# Substitutions in a minibinder against a DUF3368 protein

The target was a DUF3368 domain-containing protein from Bacteroidota, and the sequence used may represent a single domain. Its site comprised an N-terminal strand, the loop following it and neighbouring helices bearing both hydrophobic and charged side chains.

Target sequence: MLKIVISDTSTLILFQKIEQLDLLEKLYGKVITTPEIADEYGEKLPDWIGIESVSDKKYQEFIETQVDIGEASAIALAKEYKDVFEP

Starting minibinder, 93 residues: SEKVILLAFAANFDAAKMAAIVSLEELKKISDKLNEEIEELREELKKVSDPKRKKFLQKLLRNMKKFAKVIAEVIKIKEDMGFDEDEEESSSS

Predicted starting complex, target first:
């Protein structure tokens, strides 16, 4: 099963502003994001967007030296899936 | 093989899939709304003073422009396919 991690809060805001959040579901199905991105979004997310926390906080903190905390959390979350699902 | 994909807006958008599930009429409506939002965002950026909000709005604007380009490309593809088949250079009246 393909999992899509939303790595940018502005993507959510973009689709909200053009009233096309449903299009994300049609294109990608059920997607996930992080609490950091959900917090930045600031509104209730649709049910088809799951929220999952990063386990490897050390790796996330390393990524935060390169990008903002929202993007770093998403990158770190995506890495945890690759390490588990695709050796 | 593709178990997890980061959705950075520009990196993973599938124009072919969008062409398959969104009608030309709906694409044009989305394009019009998106261009309106882009213009409003550009005006807001001229007024914003908070650095954190400015950085966020700049990122939003980049993503909106990238999506608008994707939408325009899909519209052109769908119109060109119809144009090539029916030889419709001007509106069919």
């Amino acid at each position: 099963m393909l999992k899509i991690v939303i790595s940018d809060t502005s993507t959510l805001i973009l689709f909200q502003k053009i009233e096309q959040l449903d299009l994300l579901e049609k294109l990608y199905g059920k997607v996930i994001t992080t609490p950091e991105i959900a917090d930045e979004y600031g509104e209730k997310l649709p049910d088809w967007i799951g929220i999952e926390s990063v386990s490897d906080k050390k790796y996330q903190e390393f990524i935060e030296t390169q990008v903002d905390i929202g993007e770093a959390s998403a990158i770190a979350l995506a890495k945890e899936y690759k390490d588990v699902f695709e050796p | 093989s593709e178990k997890v994909i980061l959705l950075a807006f520009a990196a993973n958008f599938d124009a072919a899939k969008m062409a398959a599930i969104v009608s030309l009429e709906e694409l044009k409506k989305i394009s019009d709304k998106l261009n309106e939002e882009i213009e409003e965002l550009r005006e807001e950026l001229k007024k914003v003073s908070d650095p954190k909000r400015k950085k966020f709005l700049q990122k939003l604007l980049r993503n909106m422009k990238k999506f608008a380009k994707v939408i325009a490309e899909v519209i052109k593809i769908k119109e060109d396919m119809g144009f090539d088949e029916d030889e419709e250079e001007s509106s069919s009246s």

All structures and binding outcomes were computational predictions, and none was measured. Each step applied substitutions to the incumbent, the best design up to that point. Initially, the binder's strand paired with the target's strand, while its three helices lay against the adjoining surface.

## 1. Lys55→Glu and Leu60→Trp

Lys55→Glu with Leu60→Trp produced a large predicted loss, and the starting design was retained. In binder helix 3, Lys55 had no stable target contact, whereas Leu60 lay against target Ser10, Ile13, Leu14 and Lys17. The variant could not be placed reliably. Tryptophan may have been too bulky for that site, although the charge reversal was not tested separately.

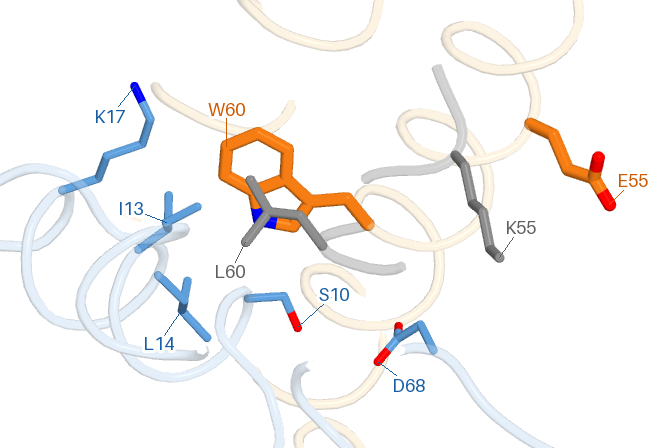
Leu60→Trp and Lys55→Glu with target Ser10, Ile13, Leu14, Lys17 and Asp68; old side chains are gray, new ones orange and target residues blue. Each close-up shows one of several predicted models, with close polar atoms joined by dashes; the text goes by what most predictions agree on, which may be fewer bonds.

## 2. Phe9→Tyr and Met64→Tyr

Phe9→Tyr and Met64→Tyr gave a predicted loss. Binder loop residue Phe9 had rested on target Thr11, Leu14 and Phe15, but tyrosine only grazed target Asp8 and Thr11. In helix 3, binder Tyr64 kept target Leu14 and lost target Lys17. Binder Leu60 lost both, suggesting that the nearby ring disturbed the helix's seating.

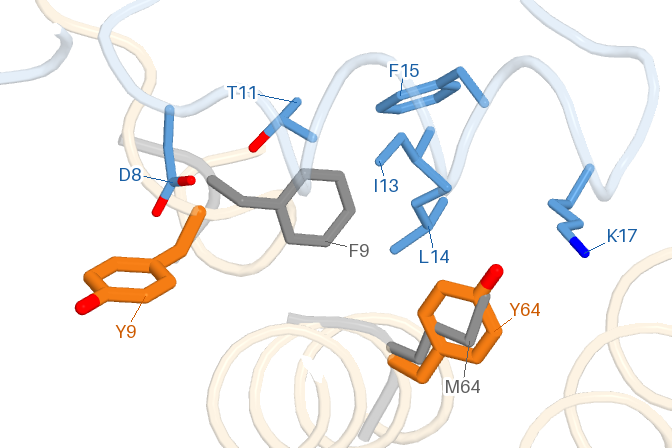
Met64→Tyr and Phe9→Tyr with target Asp8, Thr11, Leu14, Phe15 and Lys17.

## 3. Val4→His and Phe9→Thr

Val4→His with Phe9→Thr left the prediction essentially unchanged and was not adopted. Just before the strand, binder residue 4 exchanged target Val5, Ala78 and Tyr81 for target Leu2 and Val84, adding a backbone hydrogen bond to target Lys3. Binder Thr9 made only marginal contact, so the phenylalanine's packing appeared dispensable or was compensated.

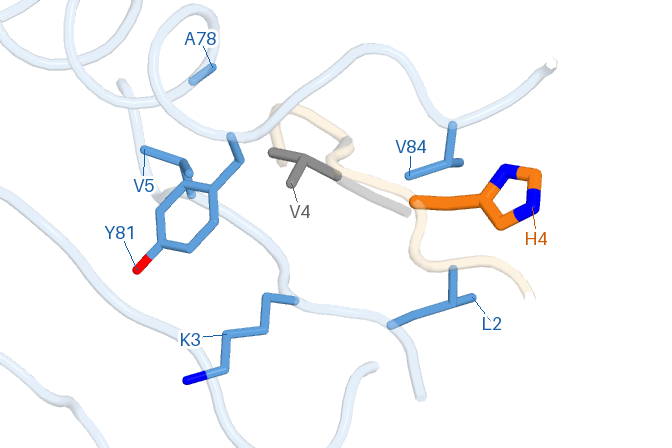
Val4→His with target Leu2, Lys3, Val5, Ala78, Tyr81 and Val84.

## 4. Val4→His and Glu37→Gln

Pairing Val4→His with Glu37→Gln was predicted to be neutral, so the incumbent stood. Binder His4 lay against target Leu2, while binder Ile5 lost packing with target Leu2 and Ile4. In helix 2, binder Gln37 met target Lys17 as glutamate had, suggesting that a negative charge there was not essential.

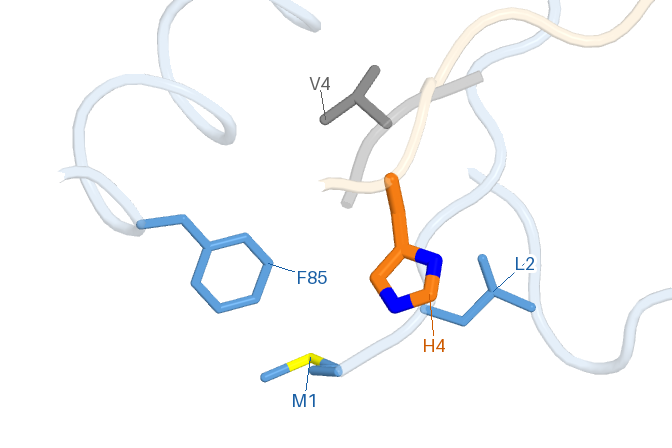
Val4→His with target Met1, Leu2 and Phe85, the old binder superimposed on the new pose.

## 5. Glu2→Asp and Phe67→Met

Glu2→Asp and Phe67→Met made no appreciable predicted difference and were set aside. Neither acid at binder position 2 engaged the target consistently. In helix 3, binder Met67 covered target Leu14, Phe15 and Ile18 just as phenylalanine had, so this hydrophobic patch apparently accepted a flexible chain in place of a ring.

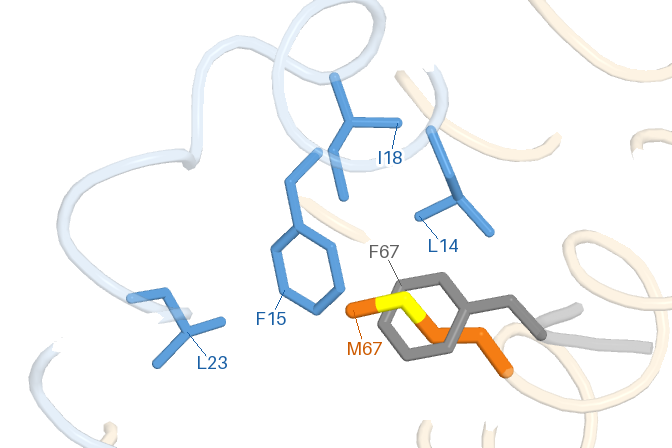
Phe67→Met with target Leu14, Phe15, Ile18 and Leu23.

## 6. Asn12→Ile, Leu60→Tyr and Asn63→Asp

Asn12→Ile, Leu60→Tyr and Asn63→Asp together brought a large predicted loss. Binder loop residue 12 lost its backbone hydrogen bond to target Tyr28, and binder Tyr60 kept only target Ile13 and Leu14. Binder Asn63 had hydrogen-bonded to target Asp8 and Ser10; aspartate instead put a negative charge beside that Asp8. Repulsion and crowding were both plausible causes.

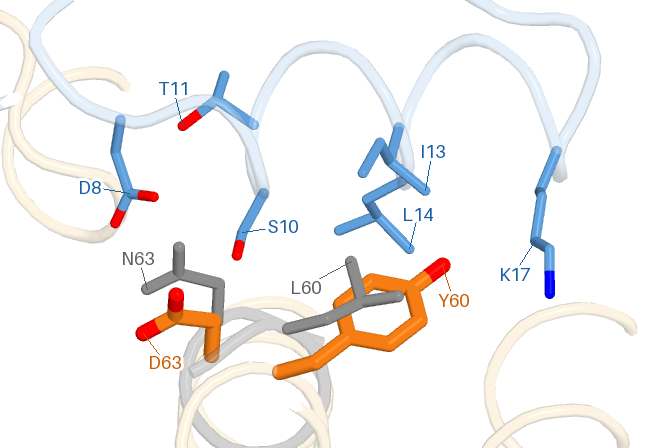
Leu60→Tyr and Asn63→Asp with target Asp8, Ser10, Ile13, Leu14 and Lys17.

## 7. Ile5→Val and Phe9→Thr

Ile5→Val with Phe9→Thr yielded a predicted gain, and both were carried forward. In the strand, binder Val5 preserved packing against target Leu2 and Ile4 and backbone pairing with target Lys3 and Val5. Binder Thr9 only brushed target Thr11, which gained hydrogen bonds from binder Asn63 and the Ala8 backbone, although Asn63 lost its bond to target Asp8. The smaller side chains may have let this region settle more favorably.

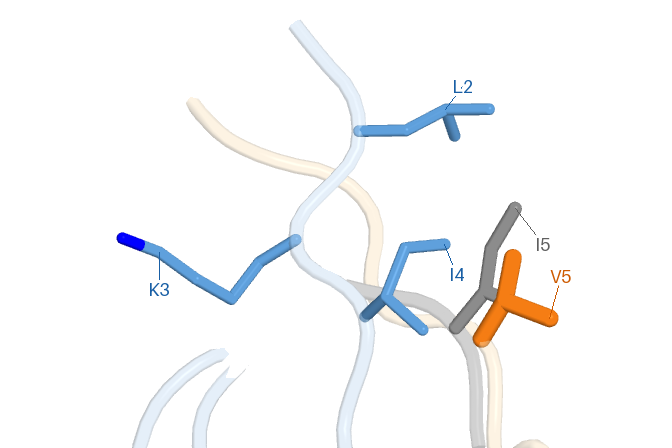
Ile5→Val with target Leu2, Lys3 and Ile4.

## 8. Phe13→Val and Glu26→Leu

Phe13→Val and Glu26→Leu gave a predicted gain and entered the incumbent. Binder loop residue Phe13 had contacted target Phe15, Leu24, Leu27 and Tyr28, of which valine kept only Leu27. Binder residue 26, in helix 2, skimmed target Gln20 before and after. Binder Ala10 newly reached target Leu14, but the contacts did not clearly explain the gain.

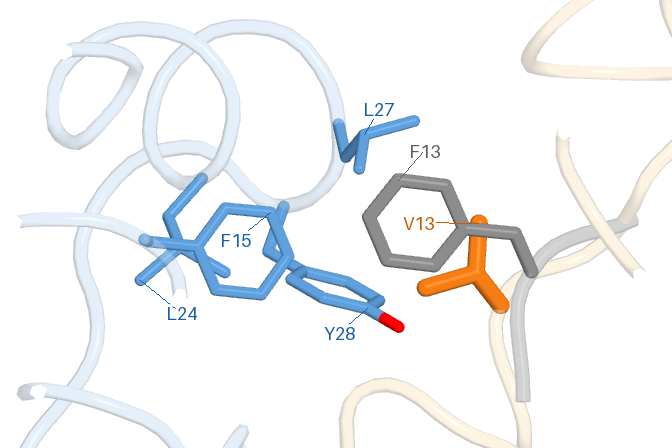
Phe13→Val with target Phe15, Leu24, Leu27 and Tyr28.

## 9. Lys3→Val and Leu60→Ile

Introducing Lys3→Val and Leu60→Ile led to a predicted loss. Near the binder's N-terminus, Val3 firmed up a marginal contact with target Phe85. Binder Ile60, however, retained target Ser10 and Ile13 while losing target Leu14 and Lys17. Isoleucine branches closer to the backbone than leucine and may have fitted less well despite its equal size.

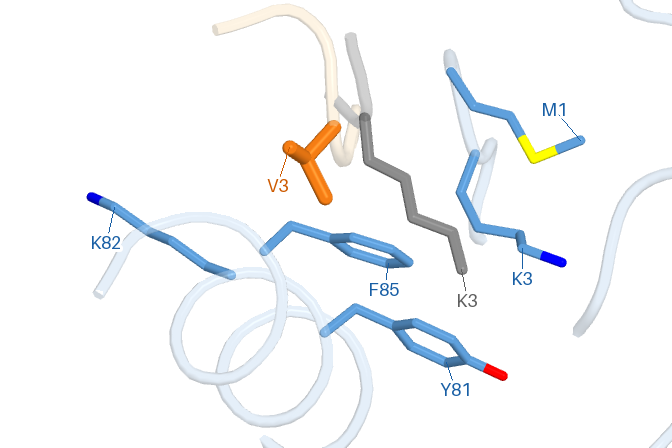
Lys3→Val with target Met1, Lys3, Tyr81, Lys82 and Phe85.

## 10. Leu7→Gly and Thr9→Ile

Leu7→Gly with Thr9→Ile resulted in a predicted loss. The incumbent's strand was by now modelled one residue out of its starting register, with binder Leu7 against target Val5, Ser7, Ala74 and Ala78. Glycine offered only a backbone hydrogen bond to target Ser7. Binder Ile9 gained packing that included target Ile4, Ile6 and Tyr28, apparently too little to offset a missing side chain and a more flexible strand.

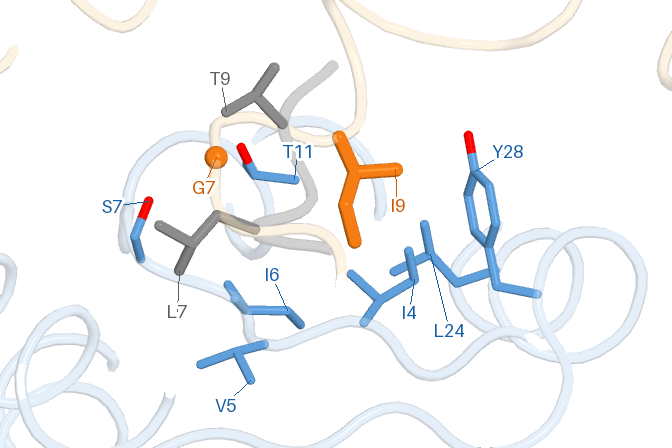
Leu7→Gly and Thr9→Ile with target Ile4, Val5, Ile6, Ser7 and Tyr28.

## 11. Ser1→Leu, Lys3→Arg and Leu7→Met

Ser1→Leu, Lys3→Arg and Leu7→Met registered a predicted loss. Binder residue 1 stayed peripheral, and binder Arg3 paired its backbone with target Lys3. Binder Met7 made backbone bonds to target Val5 and Ser7 but faced target Ile4, Thr11 and Tyr28. Its departure from the surface around target Ala74 may have been costly.

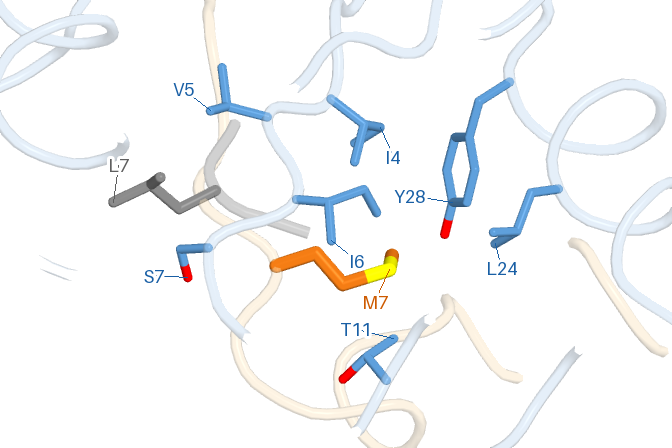
Leu7→Met with target Ile4, Val5, Ser7, Thr11 and Tyr28.

## 12. Glu2→Asn, Leu6→Gln and Ala8→Leu

Glu2→Asn, Leu6→Gln and Ala8→Leu produced a predicted gain, and all three were kept. Binder Asn2 had no persistent contact. In the strand, binder Gln6 maintained backbone pairing with target Lys3 and Val5 and lay against target Leu2 and Ile4. Binder Leu8 kept alanine's backbone bonds and its contact with target Tyr28, adding target Ile4. Greater hydrophobic burial along an intact pairing was a plausible explanation.

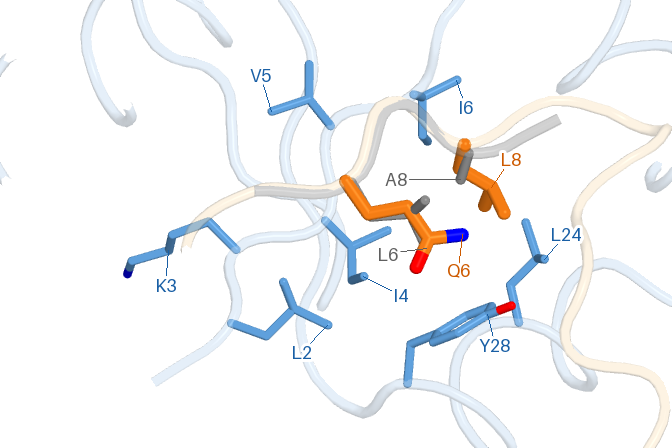
Ala8→Leu and Leu6→Gln with target Leu2, Lys3, Ile4, Val5 and Tyr28.

## 13. Val4→His, Ile21→Lys and Glu37→Gly

Combining Val4→His, Ile21→Lys and Glu37→Gly gave a predicted loss. Backbone bonds from binder residues 4 and 6 moved from target Lys3 to Ile4. In helix 1, binder Lys21 kept target Leu27 but traded packing against target Lys26 for a hydrogen bond to its backbone. Binder Gly37 nearly lost target Lys17, and glycine also tends to destabilize helices. Any of these could have contributed.

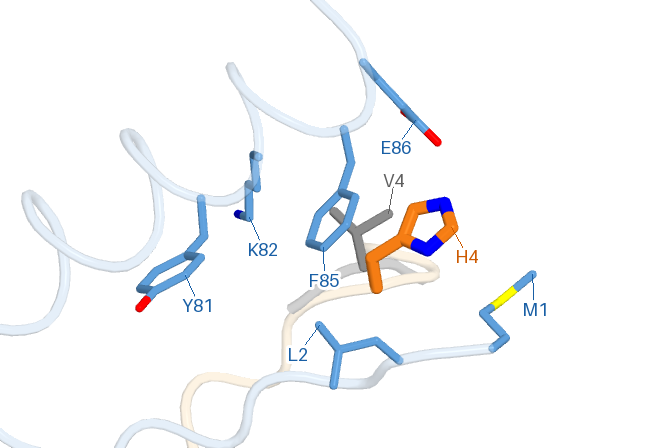
Val4→His with target Met1, Leu2, Tyr81, Lys82 and Phe85.

## 14. Ala10→Ser, Val13→Tyr and Leu60→Trp

Ala10→Ser, Val13→Tyr and Leu60→Trp incurred a large predicted loss. In the binder's loop, Ser10 formed a backbone hydrogen bond to target Thr11, and Tyr13 reached target Leu14 and Phe15. Binder Trp60 lost target Ser10 and Leu14, and binder Phe56 also left that serine. As in steps 1 and 6, an aromatic residue 60 may have kept helix 3 from seating closely.

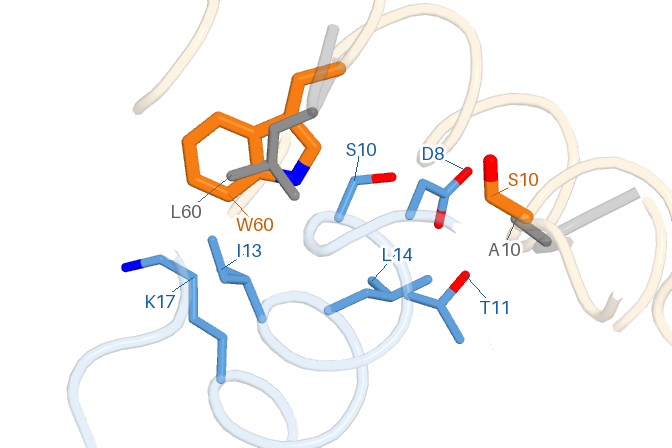
Leu60→Trp and Ala10→Ser with target Ser10, Thr11, Ile13, Leu14 and Lys17.

## 15. Val5→Asp, Thr9→Gln and Ile30→Leu

With Val5→Asp, Thr9→Gln and Ile30→Leu, the design showed a predicted loss. Binder Val5 had nestled among target Lys3, Ala78, Tyr81 and Lys82, whereas aspartate kept only Ala78, perhaps because a carboxylate is costly to bury. Binder Gln9 gained a hydrogen bond to target Ser7, and residue 30 in binder helix 2 stayed against target Gln20.

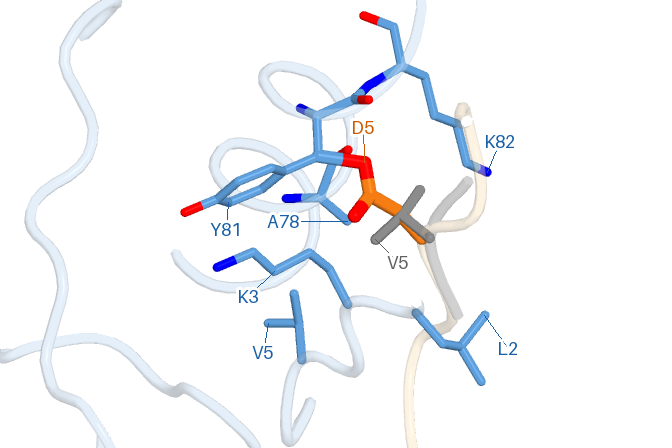
Val5→Asp with target Lys3, Ala78, Tyr81 and Lys82.

## 16. Ile30→Thr and Asn63→Gln

Ile30→Thr with Asn63→Gln was level with the incumbent in predicted binding and was not retained. Binder Thr30 only grazed target Ile18 and Gln20, and binder Gln63 lost the hydrogen bond to target Ser10. Neither original contact therefore appeared critical.

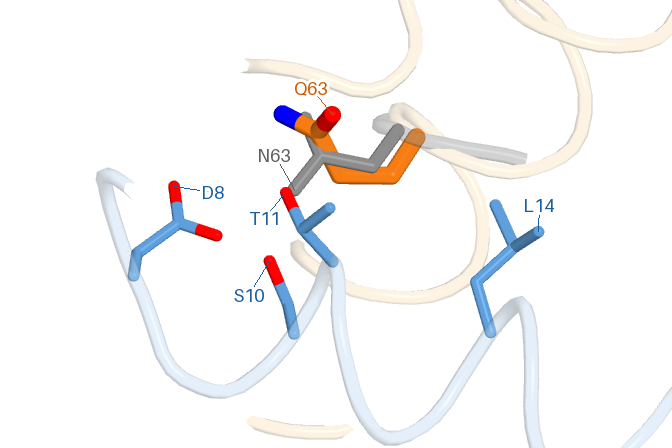
Asn63→Gln with target Asp8, Ser10, Thr11 and Leu14.

## 17. Lys3→Phe, Leu34→Met and Lys59→Ala

Lys3→Phe, Leu34→Met and Lys59→Ala returned a predicted loss. Binder Phe3 gained packing against target Met1, Lys3, Tyr81 and Phe85, and Met34 in binder helix 2 reached target Leu14 as well as Ile18. In helix 3, however, binder Ala59 lacked the lysine's salt bridges to target Asp8, Asp68 and Glu71. Leaving this acidic cluster unpaired probably outweighed the added packing.

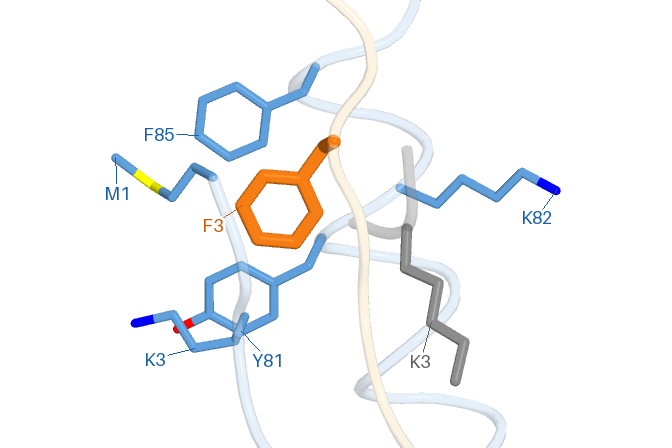
Lys3→Phe with target Met1, Lys3, Tyr81 and Phe85, the old binder superimposed on the new pose.

## Final design and target preferences

The best design came from step 12 and carried Glu2→Asn, Ile5→Val, Leu6→Gln, Ala8→Leu, Phe9→Thr, Phe13→Val and Glu26→Leu. It showed a large predicted gain over the start, with a confidently modelled interface.

Final sequence: SNKVVQLLTAANVDAAKMAAIVSLELLKKISDKLNEEIEELREELKKVSDPKRKKFLQKLLRNMKKFAKVIAEVIKIKEDMGFDEDEEESSSS

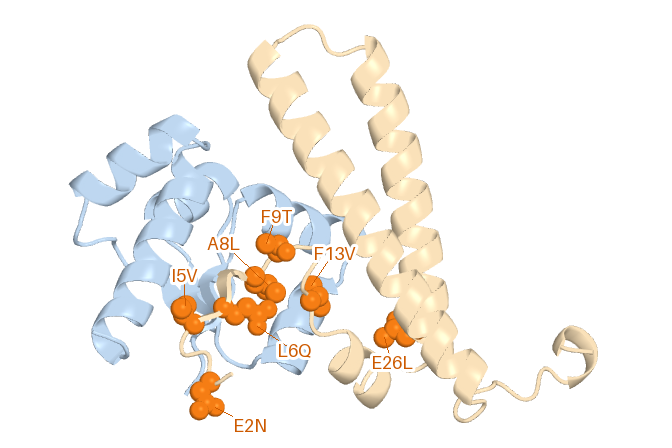
The final complex, with the target pale blue, the binder pale orange and side chains differing from the start as orange spheres.

Because substitutions were made in groups, preferences at single positions remained inferences. The predictions favored a binder strand paired through residues 4, 6 and 8 with the backbone of target Lys3, Val5 and Ser7. Aliphatic side chains suited both faces: binder Val5 and Leu7 toward the target helix spanning Ala74 to Lys82, and binder Leu8 toward target Ile4 and Tyr28. Small residues sufficed at binder positions 9 and 13.

In binder helix 3, the predictions favored Leu60 against target Ser10, Ile13, Leu14 and Lys17, a positive residue 59 at the acidic cluster, a neutral amide at 63, and hydrophobic residues at 56, 64 and 67. Binder Met18 and Ile21 covered target Leu27, and binder Leu34 covered target Ile18. The binder changes to avoid, judging by the predicted losses, were aromatics or isoleucine at 60, aspartate at 5 or 63, glycine or methionine at 7, and removal of the charge at 59.